# A minibinder against a cyanobacterial DUF3192 protein

The target, a DUF3192 domain-containing protein from Cyanobacteriota: MVAGGSVLALAALLISPNINPDQAQEAEAFTCIRQEQPKSLVSRDQVKKLLDTDLQAPKATVQEFLHAPYCVLSPGKTEAGLPAEREAYPLEFDPQTWLVVLYDGDRYVGYDFRFR

The starting binder, 93 residues long: SEEEEEEEVEDENGNRYRVRIIRRGDRIRIFMEMRGSKGIDAKSIYDSKTDVFVIRPRPRAPIPEDDYFEYIMEAVRDMPEMLKKILKRLEQQ

Folding the sequences together gives this model.
């Protein structure tokens, strides 16, 4: 009931799966493609600092306080739909949850949380 | 053949959700859009094929720095709880 008729054509473009619907979303599964630091964990203070960091900050600035990630994930997408490199940091206070940091080149462009 | 269902729900913390459930064979994908009571919006995707739930929380408007971390982490807590309720309901169907 929530989908409006005036947005159907645009929603079909936005909601429609990739032309290959059986593979596109699965290819973006949150799987490590390169291990970096197997013991990487981030504290509540480090997560708070990341959340307080302005978007477009240099990657080096972010990594200075987050240090090496647990792993690099397959590329993800920004809110604008552009490819982004993703680095995963298990949370010290909930290691089954990963903070996922997104970069466009050397710029910090966002974050996600991966659960389980 | 793909089946799609939409619903709107609210949790005990006042967050409102628009939930879209897409079934294709044994695969279930759940898309949730949350409008949080404390000004955090969030979008999330669950896919039974990978059993992965991803949450992208974002403030609706600027939030004071002292509250931002707490409000984001509350959203990260609340959305998985809603997902669990939805999955439990689907198992009983």
């Amino acid at each position: 009931m929530v989908a409006g008729g005036s947005v159907l054509a645009l929603a079909a473009l936005l909601i429609s799966p990739n032309i290959n619907p059986d593979q596109a979303q699965e290819a973006e599964a949150f799987t490590c493609i390169r291990q970096e630091q197997p013991k990487s964990l981030v504290s509540r203070d480090q997560v708070k600092k990341l959340l307080d960091t302005d978007l477009q900050a240099p990657k080096a600035t972010v990594q200075e306080f987050l240090h090496a990630p647990y792993c690099v994930l397959s590329p993800g997408k920004t809110e604008a739909g552009l490819p982004a490199e993703r680095e995963a940091y298990p949370l010290e206070f909930d290691p089954q949850t990963w903070l996922v940091v997104l970069y466009d080149g050397d710029r910090y462009v966002g974050y996600d949380f991966r659960f389980r | 053949s793909e089946e799609e269902e939409e619903e709107e729900v609210e949790d005990e913390n006042g967050n409102r959700y628009r939930v879209r459930i897409i079934r294709r064979g044994d695969r279930i994908r759940i898309f949730m859009e949350m409008r949080g009571s404390k000004g955090i919006d969030a979008k999330s995707i669950y896919d039974s094929k990978t059993d992965v739930f991803v949450i992208r929380p974002r403030p609706r408007a600027p939030i004071p720095e002292d509250d931002y971390f707490e409000y984001i982490m509350e959203a990260v807590r609340d959305m998985p709880e809603m997902l669990k309720k939805i999955l439990k309901r689907l198992e009983q169907q």

The site centred on the target's strand from Tyr111 to Phe115, which paired with the binder's fifth strand. Beside it, the binder's helix covered a hydrophobic face that included the target's Val47, Leu51 and Phe113.

Nothing here was measured: every structure and every effect on binding came from a model. Each round made swaps in the best binder so far, the template. As we go, swapped residues belong to the binder, and the residues they touch belong to the target.

## The helix and the paired strand

Round one combined Lys49Tyr, in a loop without steady contact, and Phe69Asn, where the helix's ring packed against Arg44, Val47 and Lys48. The predicted outcome was a steep decline in binding. Asn69 hydrogen-bonded to Arg44's backbone but left Val47, and the binder shifted. A small polar group probably made a poor substitute for the ring.

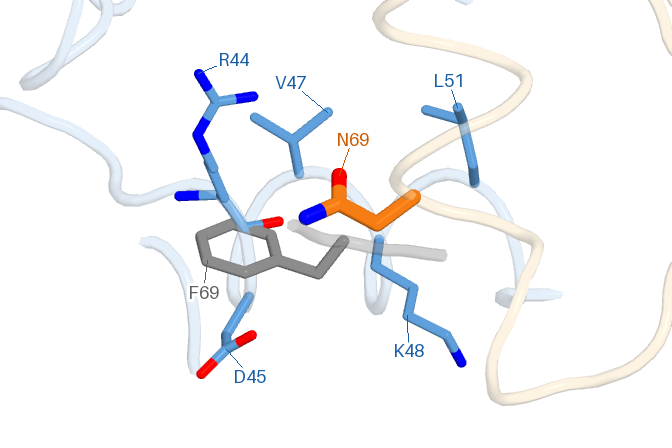
Phe69Asn near the target's Arg44, Val47 and Lys48, with the old side chain gray, the new orange and target residues blue. Each close-up shows one of several predicted models, with close polar atoms joined by dashes; the text goes by what most predictions agree on, which may be fewer bonds.

Round two tried Lys49Arg, Thr50Ile and Phe53Asp. Of the two loop residues, only Thr50 brushed the target, at Ala29; Phe53 paired backbones with Phe115 and packed against it. This variant was predicted to associate far less readily than the template. No reliable arrangement emerged, though a charge beside Phe115 was a plausible liability.

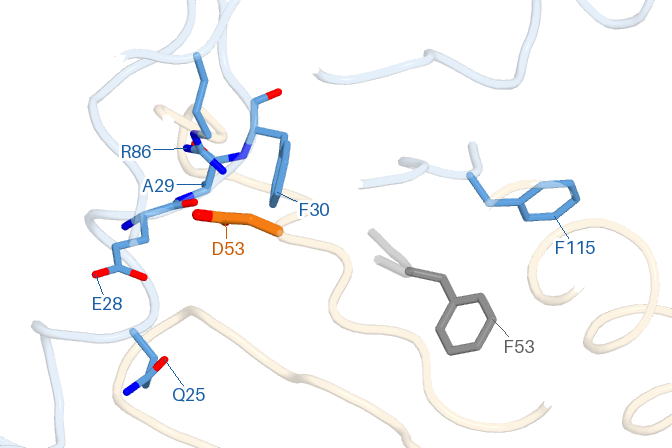
Phe53Asp, overlaid on the earlier pose, near the target's Phe30 and Phe115.

Round three made two helix swaps: Glu65Ile, where glutamate grazed Lys48, and Ile72Val, where isoleucine rested on Leu51. They produced tighter predicted binding, and both entered the template. Ile65 packed against Lys48, Leu51 and Asp52, Val72 touched Phe113 as well as Leu51, and the binder's Asp66 gained a salt bridge to Lys48. Together, the swaps seemed to seat the helix more snugly.

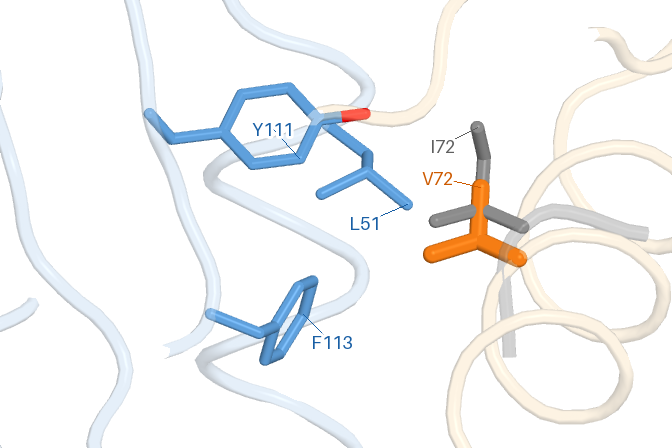
Ile72Val beside the target's Leu51, Tyr111 and Phe113.

## Around the target's Asp112 and Phe113

Round four brought Arg20Tyr, Arg56Asn and Phe69Gln. Arg20 had no steady partner, Arg56 formed a salt bridge with Asp112 and hydrogen-bonded to Lys77's backbone, and Phe69 now also covered Leu51. With these introduced, modelled binding declined sharply. The model could not place the binder reliably, perhaps because both a charge pair and a hydrophobic anchor were gone.

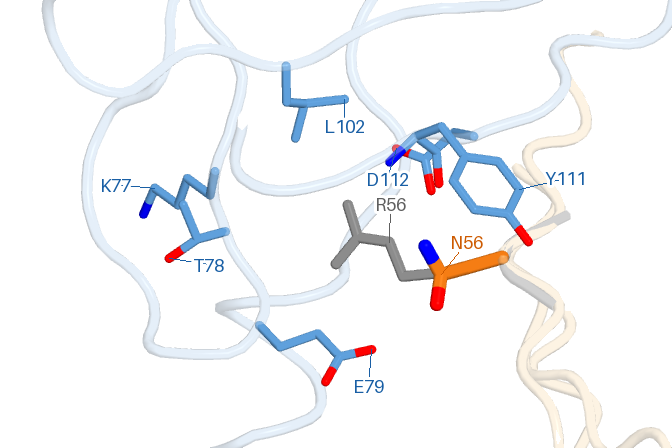
Arg56Asn, overlaid on the earlier pose, near the target's Lys77, Glu79 and Asp112.

Round five paired Val72Ile, over Leu51 and Phe113, with Met73Ile, over Phe93 and Phe113. The variant was predicted to be a worse binder than the template. The binder moved, and although Ile72 kept both partners, Ile73 lost Phe113. Methionine's flexible reach may have suited that gap better.

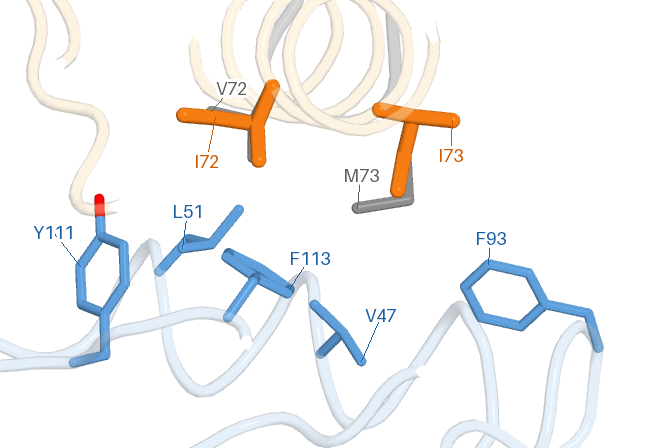
Val72Ile and Met73Ile near the target's Leu51, Phe93 and Phe113.

Round six tried Arg56Lys, at the Asp112 bridge; Arg58Tyr, at a salt bridge to Glu79; and Pro80Val, where the helix met Phe115. Computed binding strength was lower than the template's. In a shifted pose, Val80 still touched Phe115 and Lys56 kept its bridge, but the bond to Lys77 vanished and Tyr58 found no steady partner. Charge at 56 alone was apparently insufficient.

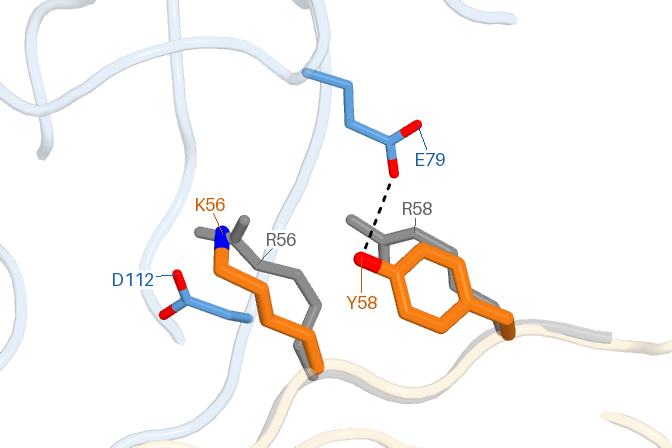
Arg56Lys and Arg58Tyr by the target's Glu79 and Asp112, with the old binder overlaid on the new pose.

Round seven made Asp47Leu, at an acid lying near Glu26, plus Arg56Asp and Arg58His, at the bridges to Asp112 and Glu79. The expected outcome was a large drop in binding. No dependable pose was found; Asp56 would presumably have been repelled by the acids it faced.

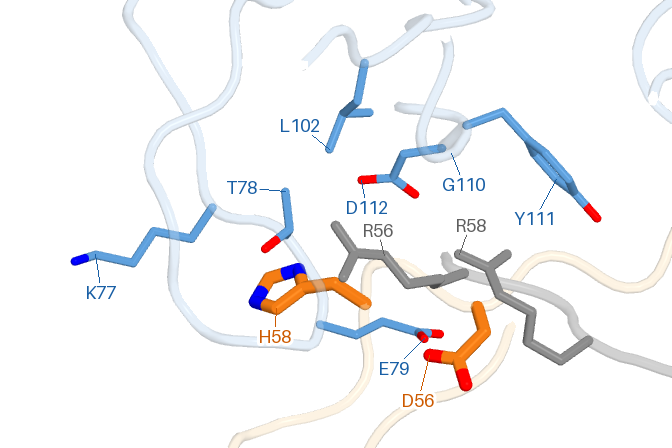
Arg56Asp and Arg58His near the target's Glu79 and Asp112.

Round eight revisited the acid near Glu26 and the arginine on Asp112, with Asp47Pro and Arg56Met. The variant was predicted to associate much less readily, again without a trustworthy pose. Methionine offered length without charge, and proline may have disrupted the binder's fourth strand.

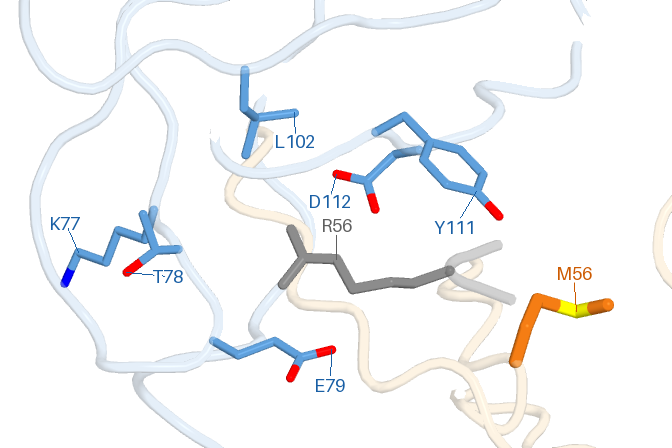
Arg56Met, overlaid on the earlier pose, near the target's Lys77, Glu79 and Asp112.

Round nine combined Ile45Leu, without steady contact; Val54Asn, over Phe30 and Asp112; and Pro80Asp, against Phe115. These produced far weaker modelled binding. The binder shifted, and while Asn54 added a hydrogen bond to Asp112, Asp80 lost Phe115. That bond probably could not repay the loss of hydrophobic packing.

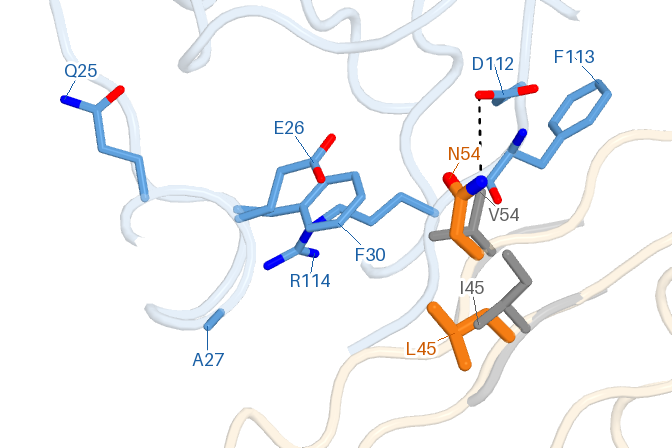
Val54Asn and Ile45Leu near the target's Ala27, Phe30 and Asp112.

## The rim of the interface

Round ten introduced Glu33Lys, Phe53Met and Tyr68Lys. Glu33 had no steady partner and Phe53 lay against Phe115; Tyr68, in the starting design, had touched Leu51 and hydrogen-bonded to Tyr111. Predicted binding improved, and all three joined the template. Met53 kept only the backbone pairing, Lys68 hydrogen-bonded to Leu51's backbone, and Lys33 stayed free. These contacts did not readily explain the gain, but both rings were evidently dispensable.

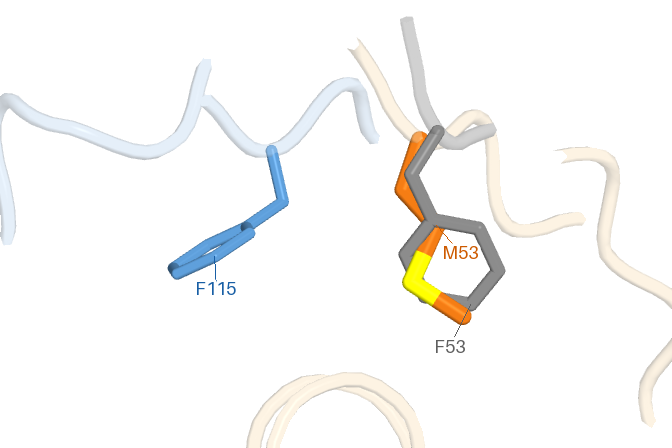
Phe53Met beside the target's Phe115.

Round eleven tried Arg27Ala, at a salt bridge to Glu26, and Arg58Tyr, where arginine held Glu79 and Tyr111's backbone. The model rated this a worse binder than the template. Neither replacement made steady contact and the pose moved, suggesting that at least one arginine helped position the binder.

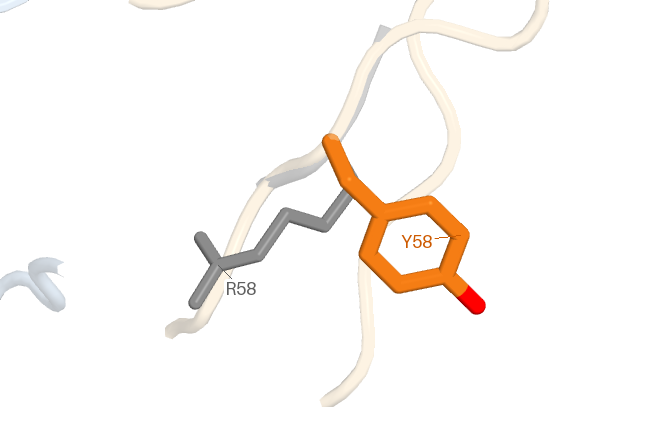
Arg58Tyr, with the old binder overlaid on the new pose and no target residue near enough to draw.

Round twelve made Ile45Val and Ile63Val, neither at a steady contact, and Val52Glu, over Phe30 and Arg114. Predicted binding strength seemed level with the template's, so the template stayed. Glu52 formed salt bridges with Arg114 and Arg116 and hydrogen-bonded to Phe30's backbone. The cost of shedding water may have cancelled those gains.

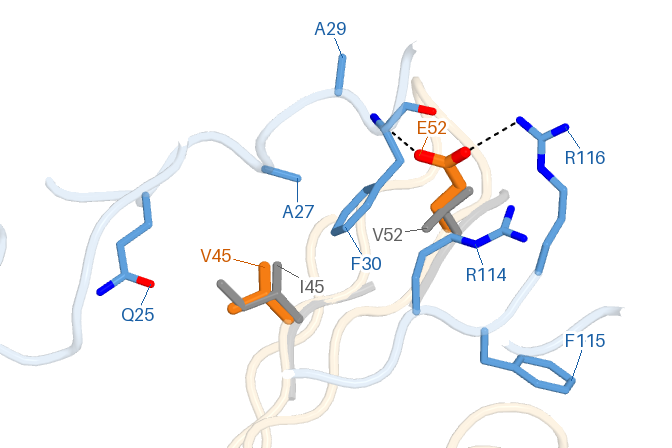
Val52Glu and Ile45Val near the target's Ala27, Phe30, Arg114 and Arg116.

## From the target's Leu51 across to Phe115

Round thirteen changed two helix residues: Ile65His, on Lys48, Leu51 and Asp52, and Val72Tyr, on Leu51 and Phe113. The computed outcome was a severe decline in binding. His65 lost contact, Tyr72 traded Phe113 for Tyr111, and the binder's Asp66 lost its bridge to Lys48. The bulky tyrosine may have levered the helix out of place.

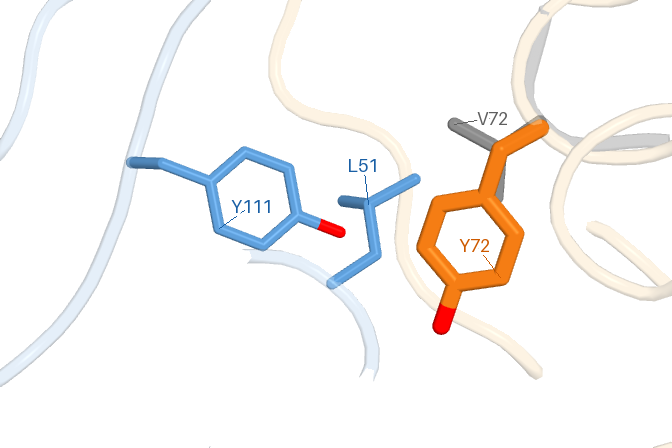
Val72Tyr beside the target's Leu51 and Tyr111, with the old binder overlaid on the new pose.

Round fourteen combined Ile45Val, without steady contact; Val54Leu, over Phe30 and Asp112; and Pro80Lys, against Phe115. The variant was predicted to associate about as readily as the template, and was not kept. Lys80 retained Phe115 while reaching Asp94 and Thr97, but in the shifted pose Leu54 left Phe30 and the binder's Ile65 lost packing. Gains and losses apparently balanced.

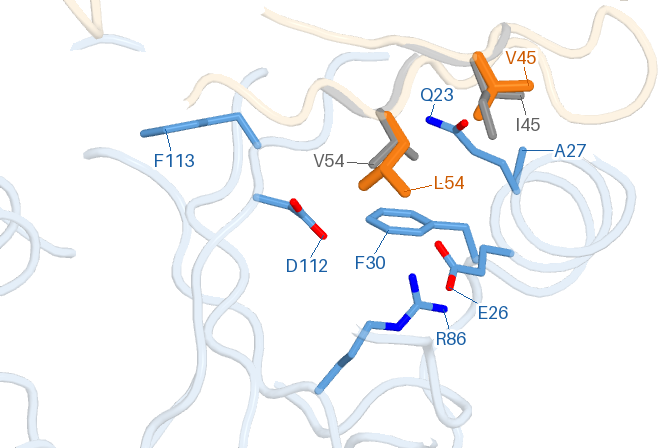
Val54Leu and Ile45Val near the target's Ala27, Phe30 and Asp112, with the old binder overlaid on the new pose.

Round fifteen paired Val76Gly, on Phe113, with Lys84Glu, on Phe115. These produced much weaker predicted binding. Gly76 merely grazed Phe115, Glu84 had no steady partner, and the binder moved. Glycine probably left a cavity and loosened the helix.

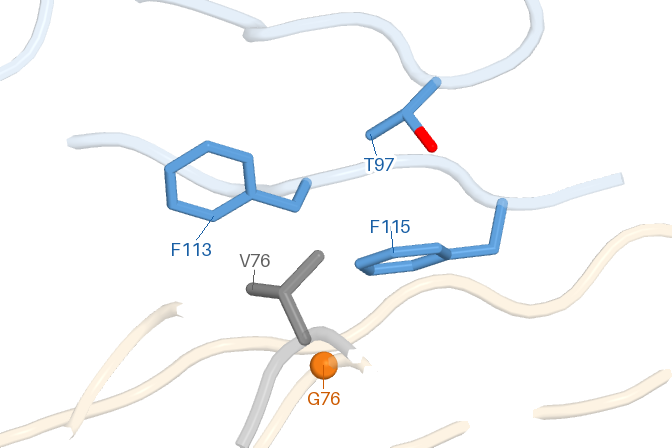
Val76Gly near the target's Thr97, Phe113 and Phe115.

Round sixteen introduced Arg56Tyr and Arg58Ile, at the bridges to Asp112 and Glu79, with Pro80Leu, against Phe115. Modelled binding fell steeply. In a shifted pose, Leu80 still touched Phe115 and Tyr56 rested on Asp112, but both bridges were gone. Neutral side chains seemed ill suited to this acidic patch.

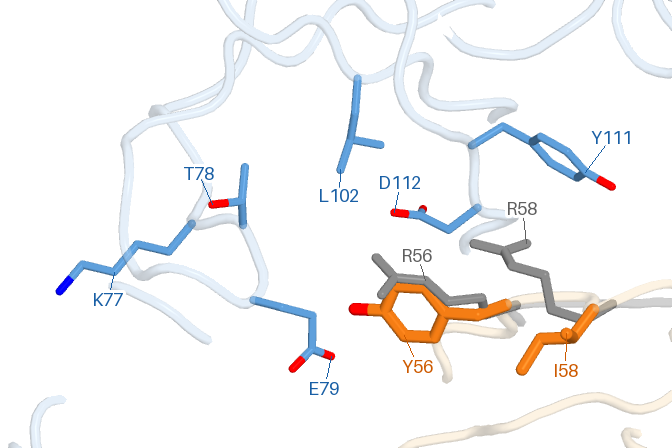
Arg56Tyr and Arg58Ile near the target's Lys77, Glu79 and Asp112.

## The whole interface

The best design came from round ten and was predicted to bind far better than the start. It carried Glu33Lys, Phe53Met, Glu65Ile, Tyr68Lys and Ile72Val: SEEEEEEEVEDENGNRYRVRIIRRGDRIRIFMKMRGSKGIDAKSIYDSKTDVMVIRPRPRAPIPIDDKFEYVMEAVRDMPEMLKKILKRLEQQ

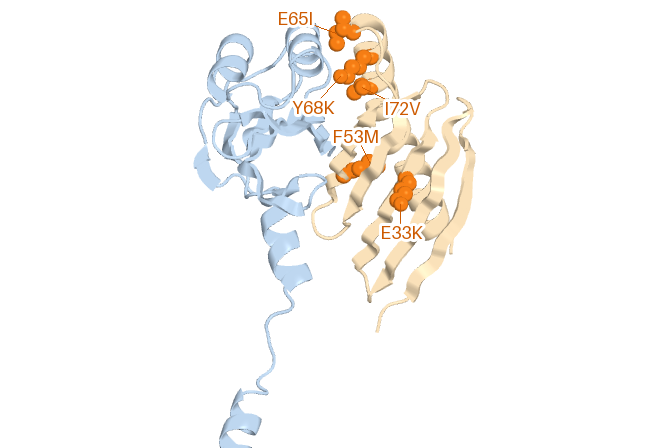
The final complex, with the target pale blue, the binder pale orange and side chains that differ from the start as orange spheres.

So what did this target want? Swaps always came in groups, so individual roles remained inferences. The predictions favored backbone pairing from binder positions 53 and 55 to the target's Phe115 and Phe113. They also favored arginines at 56 and 58, facing the target's Asp112 and Glu79, and perhaps at 27, facing Glu26.

Along the binder's helix, they favored hydrophobic side chains of fitting size: Ile65 and Phe69 over the target's Lys48 and Leu51, then Val72, Met73 and Val76 over its Phe113. Proline or lysine served at 80, and extra salt bridges from 52 brought no evident gain.

The predictions argued against small polar residues at 69, a large ring at 72, glycine at 76, acids beside the target's Phe115, and giving up the arginines on its acidic patch.